# Editing a nanobody against a TfoX C-terminal domain-containing protein

Target, TfoX C-terminal domain-containing protein: MGELCKLHNIGNKLETQLNEVGIETVEQLKRIGSKQAWLDIKAIDNSACINRLCAIEGAIQGIRWHSLSNEIKSELREFYNTVK

Starting nanobody, numbered sequentially along the chain: QVQLQESGGGLVQPGSSLRLSCAASGFYFEYALMAWVRQAPGKGPEWVSSINGYNGETWYATSVKGRFSISRDNPSKTLYLQMNSLRPEDSAVYYCARANAKVGDTDYKYRGQGTQVTVSS

The predicted pose of the binder on its target:
Amino acid sequence: MGELCKLHNIGNKLETQLNEVGIETVEQLKRIGSKQAWLDIKAIDNSACINRLCAIEGAIQGIRWHSLSNEIKSELREFYNTVK
Amino acid sequence: QVQLQESGGGLVQPGSSLRLSCAASGFYFEYALMAWVRQAPGKGPEWVSSINGYNGETWYATSVKGRFSISRDNPSKTLYLQMNSLRPEDSAVYYCARANAKVGDTDYKYRGQGTQVTVSS
């Protein structure tokens, strides 16, 4: 069990995918950010959905993804629709 | 495909300034963690500086902190490195890279061809 599984929203599968793209620590995840981390995962798993993007962002902020502000959720949706 | 093209290098005297540019294409530049890496003849690559896409936070190697400044212009997909107070030990080929998540890593999948900086009296 790695460091990332200890965060909100990140289970074993998501941690495995983050590790596959070179993200192993909370500090690394915060540096790269949710959008680029998700894009890297999308490149190796075309089924990555917006819920996974929200999960990563919530983990970075230290909260459950349901608790993300409406402003942040809207920003993530706009990004997702642009790059999906 | 990912493309990175560095420019702005040259031959300068110690104490001079140079500004390097890197034109990027083939990826969502605005979200990417970007880095400058340099390699002097006969030495391994050395990480210089990084800037993320998330909030614009920057990191610097101890050897350049206070003298170099990394920046980005997302609309033009351009990464910059302002190098002030240049020293002979800054002489190297400078590469622009789409960085790995680990700050300080010098083994990058995507980097440009490099631009030569030579600091000599």

All structures and binding outcomes here are computed, not measured.

## Trial 1: Y54R

Our model suggests that Y54R greatly hinders recognition of the target. Binder Y54, in the CDR2 loop, rests against target G33 and I60 and hydrogen-bonds to target E57. Arginine could in principle pair with that glutamate, but it lacks the ring, and the variant cannot be placed reliably on the target. In this sequence context, the charge apparently does not make up for what tyrosine supplies. The starting design remains the running best.

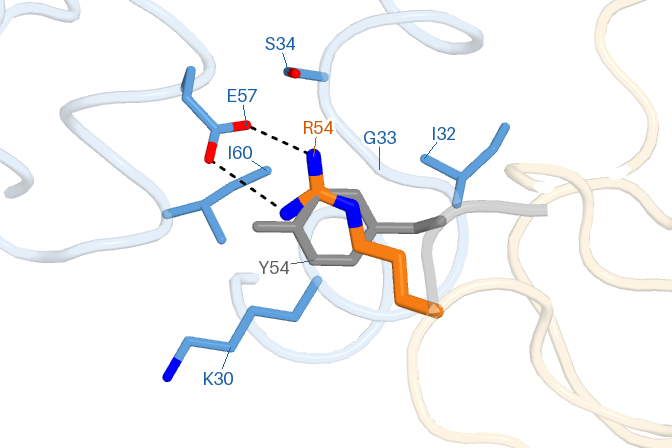
Y54R near target G33, E57 and I60, with the old side chain in gray, the new one in orange and target residues in blue. Each close-up shows one of several predicted models, with close polar atoms joined by dashes; a bond that most other predictions lack is treated as absent in the text.

## Trial 2: W59Q/K102Y

With W59Q/K102Y, predicted affinity for the target worsens sharply. Binder W59 in CDR2 lies against target R31, while binder K102 in CDR3 only grazes target Q28. No dependable pose emerges after the edits. Tryptophan's broad ring suits an arginine side chain, so its loss is a plausible cause, though neither edit is tested alone.

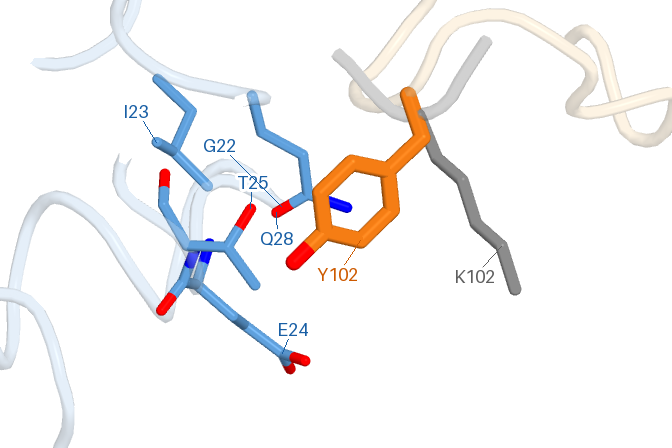
K102Y, overlaid on the earlier design's pose, near target G22, I23 and Q28.

## Trial 3: Y54L

Binding is modelled for Y54L, which hurts it badly. Leucine keeps a hydrophobic side chain where tyrosine meets target G33 and I60, but it cannot hydrogen-bond to target E57. The variant's placement is uncertain, which suggests that nonpolar bulk alone is not enough here.

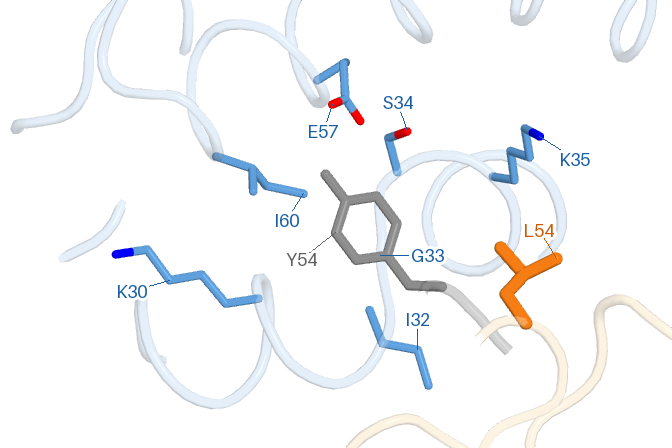
Y54L beside target G33, S34, E57 and I60.

## Trial 4: Y31Q/W59I

Y31Q/W59I is predicted to be a severe impairment. Binder Y31 in CDR1 sits against target K35, L39 and F79, where a ring suits two hydrophobic side chains and the carbon stem of a lysine. Binder W59 covers target R31. With both rings gone, the model finds no convincing complex, and either loss could be responsible.

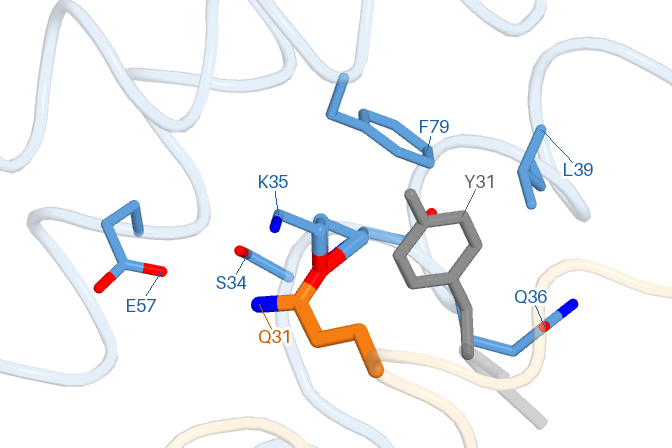
Y31Q among target K35, Q36, L39 and F79.

## Trial 5: Y28F/Y31F

The model suggests that Y28F/Y31F strongly hinders recognition. In CDR1, binder Y28 touches target L39 and V83, and binder Y31 touches target K35, L39 and F79. Each edit removes only a hydroxyl, yet the pose becomes unreliable. Neither tyrosine has a predicted hydrogen bond to the target, so the contacts do not explain the loss.

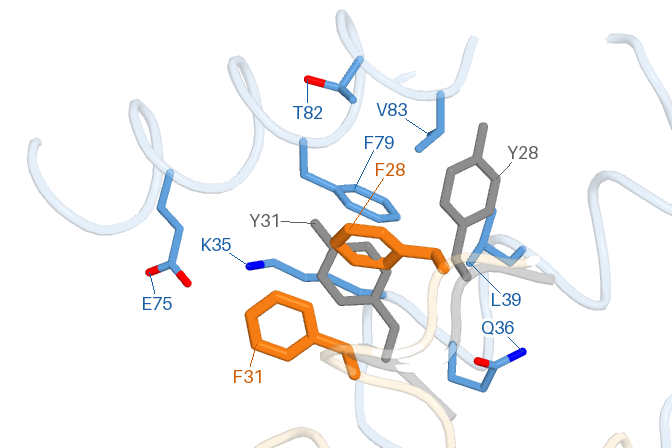
Y28F and Y31F facing target K35, L39, F79 and V83.

## Trial 6: A101N/V103Y

After A101N/V103Y, computed affinity falls steeply. In CDR3, binder A101 nestles against target I23 and I32, and binder V103 leans on target R31. Both replacements are larger, and asparagine brings a polar amide to two isoleucines. Crowding or mismatched polarity may be why no trustworthy pose remains.

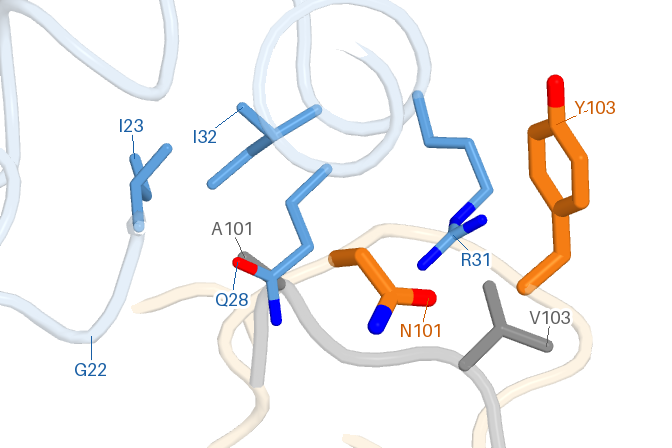
A101N and V103Y near target I23, Q28, R31 and I32.

## Trial 7: A101D/K102Y

Binding is computed for A101D/K102Y, which hurts it severely. Aspartate puts a charge where alanine meets target I23 and I32, and tyrosine replaces a lysine that hardly reaches target Q28. The model cannot settle on a complex. Burying a charge is generally costly, but K102Y may contribute too.

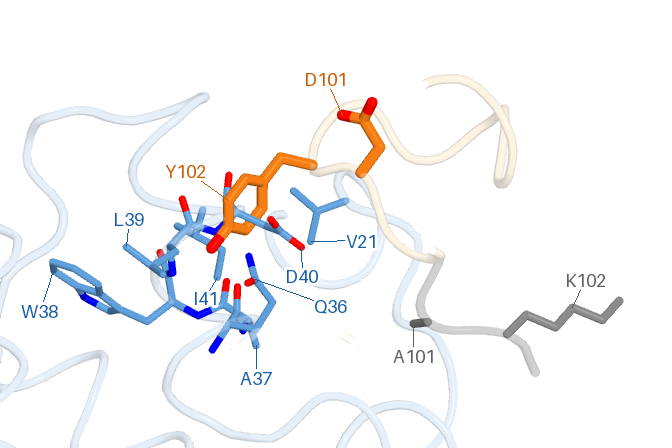
A101D and K102Y, overlaid on the earlier design's pose, with target V21, Q36, L39 and D40.

## Trial 8: Y31Q/K102N

For Y31Q/K102N, the prediction is a major impairment. Glutamine removes the ring lying on target K35, L39 and F79, and the variant has no clear placement. Since binder K102 makes so little contact, Y31Q is the likelier cause, although it is not isolated.

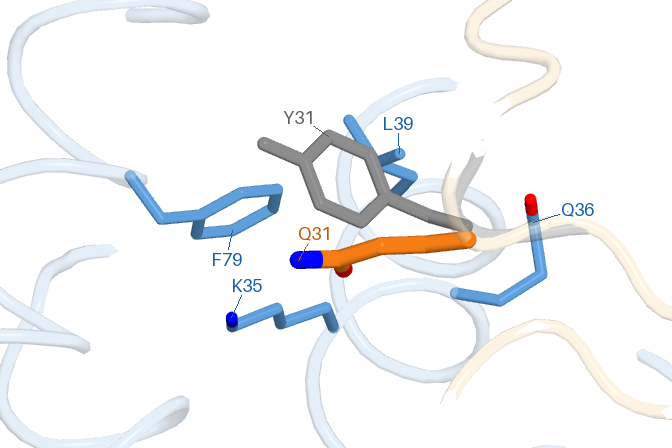
Y31Q, overlaid on the earlier design's pose, beside target K35, Q36, L39 and F79.

## Trial 9: Y31F/N52D

Our model suggests that Y31F/N52D makes recognition far poorer. Binder N52 in CDR2 hydrogen-bonds to the backbone of target R31. Aspartate is similar in shape but is charged and lacks the amide's hydrogen-bond donor, so it may break that link. Binder Y31 also loses its hydroxyl, and the uncertain pose does not reveal which edit matters.

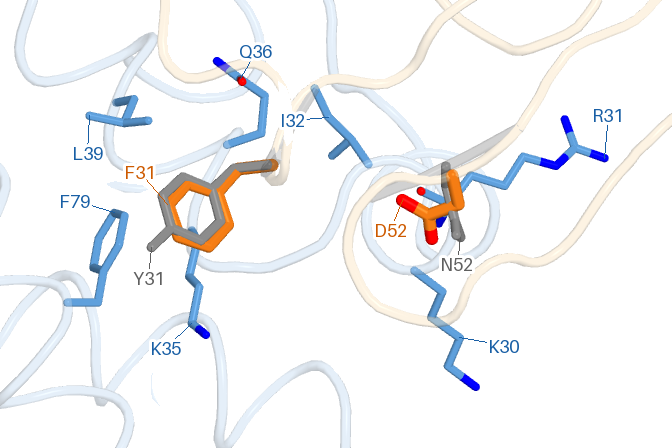
Y31F and N52D, overlaid on the earlier design's pose, with target R31, K35, L39 and F79.

## Trial 10: V103D

With V103D, predicted affinity improves. This CDR3 position lies against target R31 both before and after the edit. A negative charge near arginine could be favorable, but no salt bridge is modelled, so the contacts leave the cause open. V103D is carried forward in the new running best.

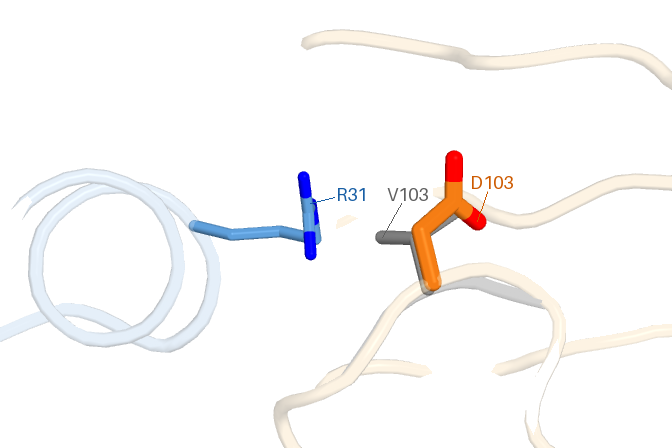
V103D next to target R31.

## Trial 11: L33M

Binding is modelled for L33M, which hurts it. Binder L33 in CDR1 touches target R31, whereas methionine touches target I32 instead. Binder Y54 also loses its packing against target E57 and I60. The longer side chain may shift the fit enough to disturb a neighboring loop, and the edit is dropped.

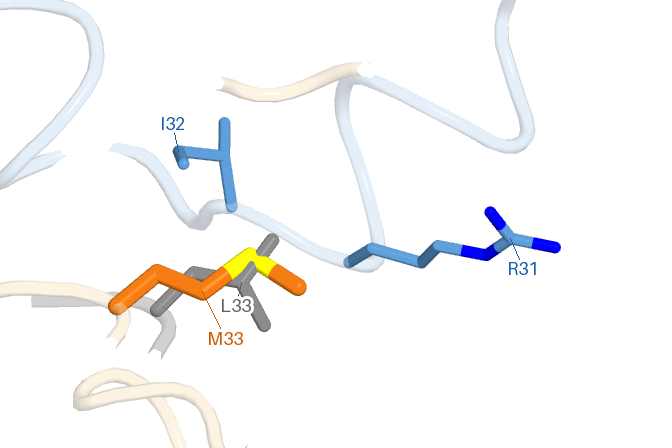
L33M beside target R31 and I32.

## Trial 12: L33M/Y54R

L33M/Y54R comes out as a large predicted impairment. The running best has binder L33 against target R31, and binder Y54 against target G33, E57 and I60, with a hydrogen bond to E57. Changing both leaves no credible pose. Each edit has already fared poorly alone, so both may contribute.

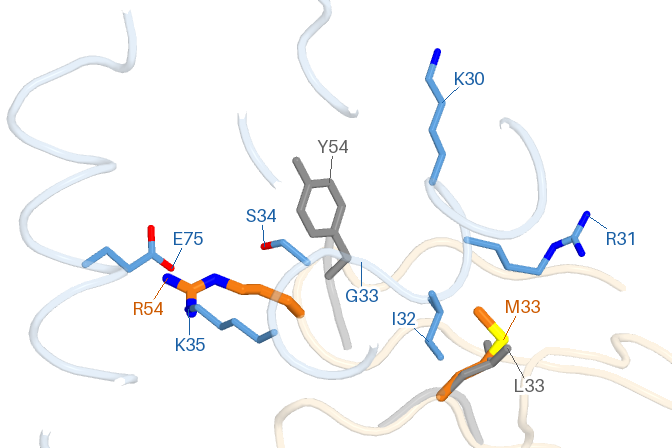
L33M and Y54R, overlaid on the earlier design's pose, near target R31, I32, G33 and S34.

## Trial 13: Y54R/D103L

The model suggests that Y54R/D103L enhances recognition. Binder R54 keeps the contact with target G33, gives up target I60, and forms a salt bridge with target E57 in place of tyrosine's hydrogen bond. Binder L103 still lies against target R31, whose carbon stem can accommodate a nonpolar neighbor.

Y54R fares badly in trials 1 and 12, so its value evidently depends on the surrounding sequence. Leucine may steady a pose in which the salt bridge can form, but D103L is not tested alone. Both edits enter the running best.

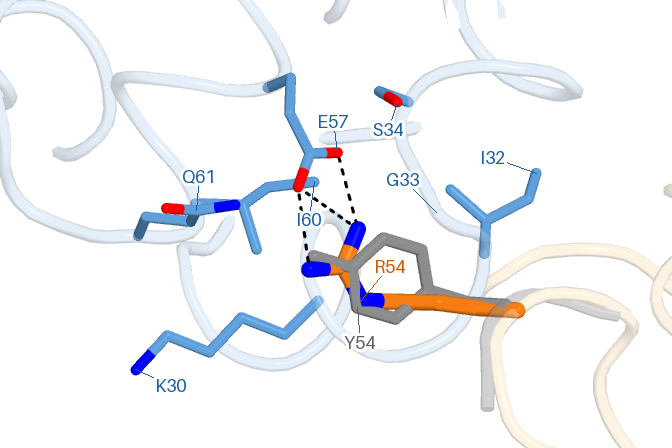
Y54R with target G33, E57, I60 and Q61.

## Trial 14: L33M/R98N

After L33M/R98N, expected affinity drops steeply. Binder L33 rests on target R31. Binder R98 in CDR3, which forms a salt bridge with target D40 in the starting design, now only brushes it. The variant cannot be positioned with confidence. L33M is suspect given trial 11, but the pair does not separate the two edits.

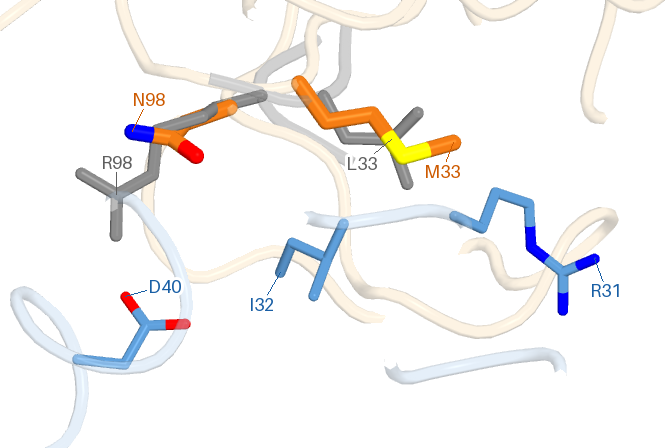
L33M and R98N with target R31, I32 and D40.

## Trial 15: Y28N

Binding is computed for Y28N, which hurts it greatly. Binder Y28 covers the hydrophobic target residues L39 and V83. Asparagine is shorter and more polar, and no reliable complex survives the change. This single edit suggests that the interface depends on covering that patch.

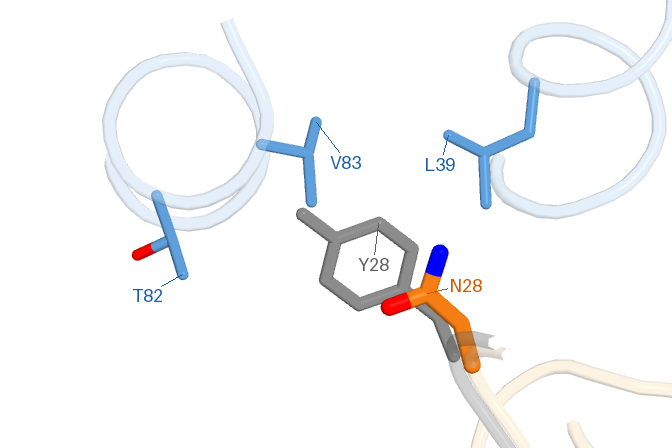
Y28N facing target L39, T82 and V83.

## Trial 16: Y28F/W59Q

For Y28F/W59Q, a severe impairment is predicted. Phenylalanine retains a ring that could meet target L39 and V83, while glutamine takes the large aromatic face away from target R31. The pose is again doubtful. W59Q is the more drastic chemical change, but both edits have appeared in other losing pairs.

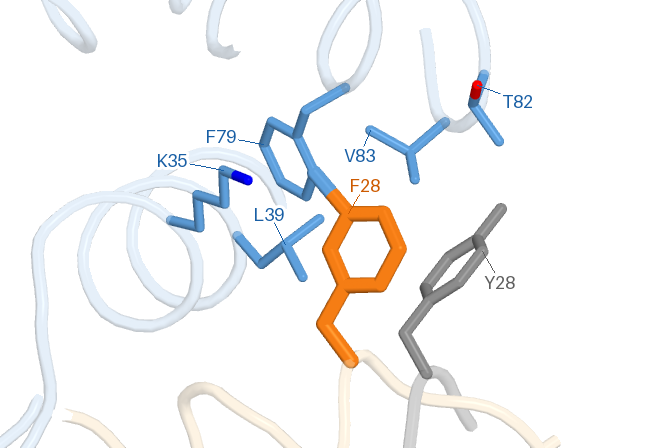
Y28F near target L39, F79, T82 and V83.

## Trial 17: N52W/W59K

Our model suggests that N52W/W59K greatly hinders recognition. Both original CDR2 residues engage target R31, with binder N52 bonding to its backbone and binder W59 lying against it. No well-defined pose remains. Tryptophan may be too bulky at position 52, and lysine at 59 may repel the arginine.

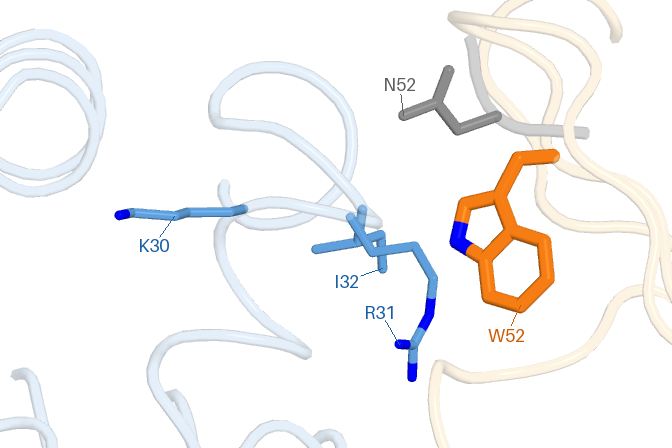
N52W beside target K30, R31 and I32.

## Trial 18: Y28S

With Y28S, predicted affinity is far worse. Tyrosine spans target L39 and V83, whereas serine only skims target Q36 and L39 and no longer reaches V83. As with asparagine, a small polar side chain seems unable to cover this hydrophobic surface.

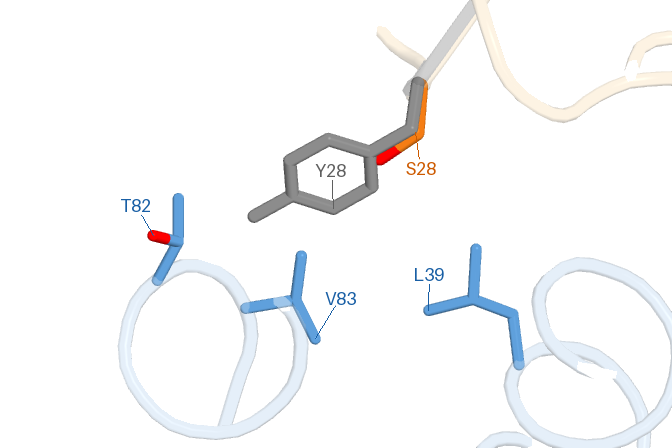
Y28S near target L39, T82 and V83.

## Trial 19: R98N/G104E

Binding is modelled for R98N/G104E, which helps it. Binder position 98 gives up its faint contact with target D40, and neither new CDR3 residue touches the target consistently, nor does the original G104. Elsewhere, binder L33 gains a contact with target I32. The benefit may be indirect, perhaps through the shape of CDR3, and cannot be assigned to either edit. Both are carried forward.

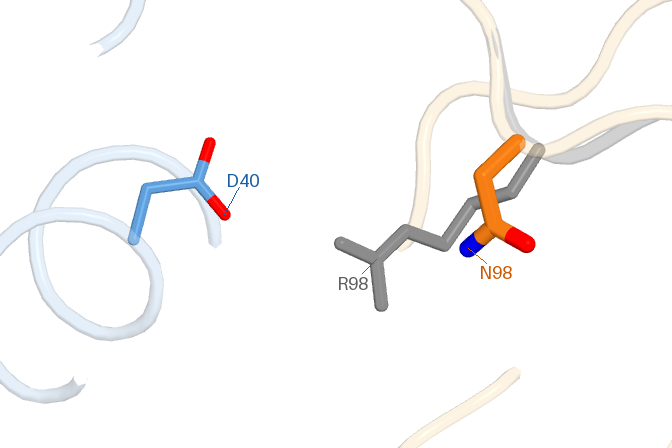
R98N with target D40.

## The overall best: Y54R/R98N/V103L/G104E

The design from trial 19 is the overall best. It is predicted to bind far better than the starting nanobody, and its interface is modelled with confidence.

Final sequence: QVQLQESGGGLVQPGSSLRLSCAASGFYFEYALMAWVRQAPGKGPEWVSSINGRNGETWYATSVKGRFSISRDNPSKTLYLQMNSLRPEDSAVYYCANANAKLEDTDYKYRGQGTQVTVSS

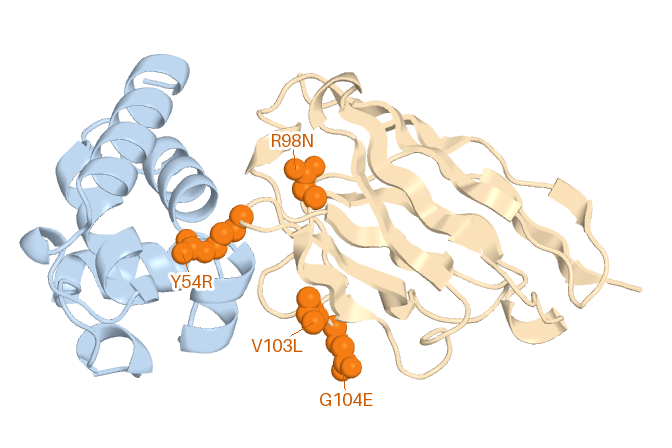
The whole final complex, with the target in pale blue, the binder in pale orange and the side chains that differ from the start as orange spheres.

## What this target wants from a binder

The predictions favor tyrosines at binder positions 28 and 31, covering the helical surface formed by target K35, L39, F79 and V83. Small polar residues at 28 are strongly disfavored. Every variant with phenylalanine at either position, or glutamine at 31, also loses, though each carries a second edit.

Around target R31 and I32, the predictions favor close, largely nonpolar packing from binder L33, W59, A101 and L103. Hydrogen bonds complete the fit, one from binder N52 to the backbone of target R31 and another from the backbone of binder A101 to that same residue. Position 103 allows some variety, since aspartate and leucine each appear in an improvement. Methionine at 33 is best avoided. On the weaker evidence of paired edits, so are replacing N52 or W59 and putting a larger polar residue at 101.

At binder position 54, the favored side chains both touch target G33 and bond to target E57. Tyrosine does this, and arginine is favored only in designs that also carry L103. Binder N98 and E104 are favored as a pair despite making no lasting target contact. The predictions therefore support keeping each of these pairs together, without assuming that either member helps alone.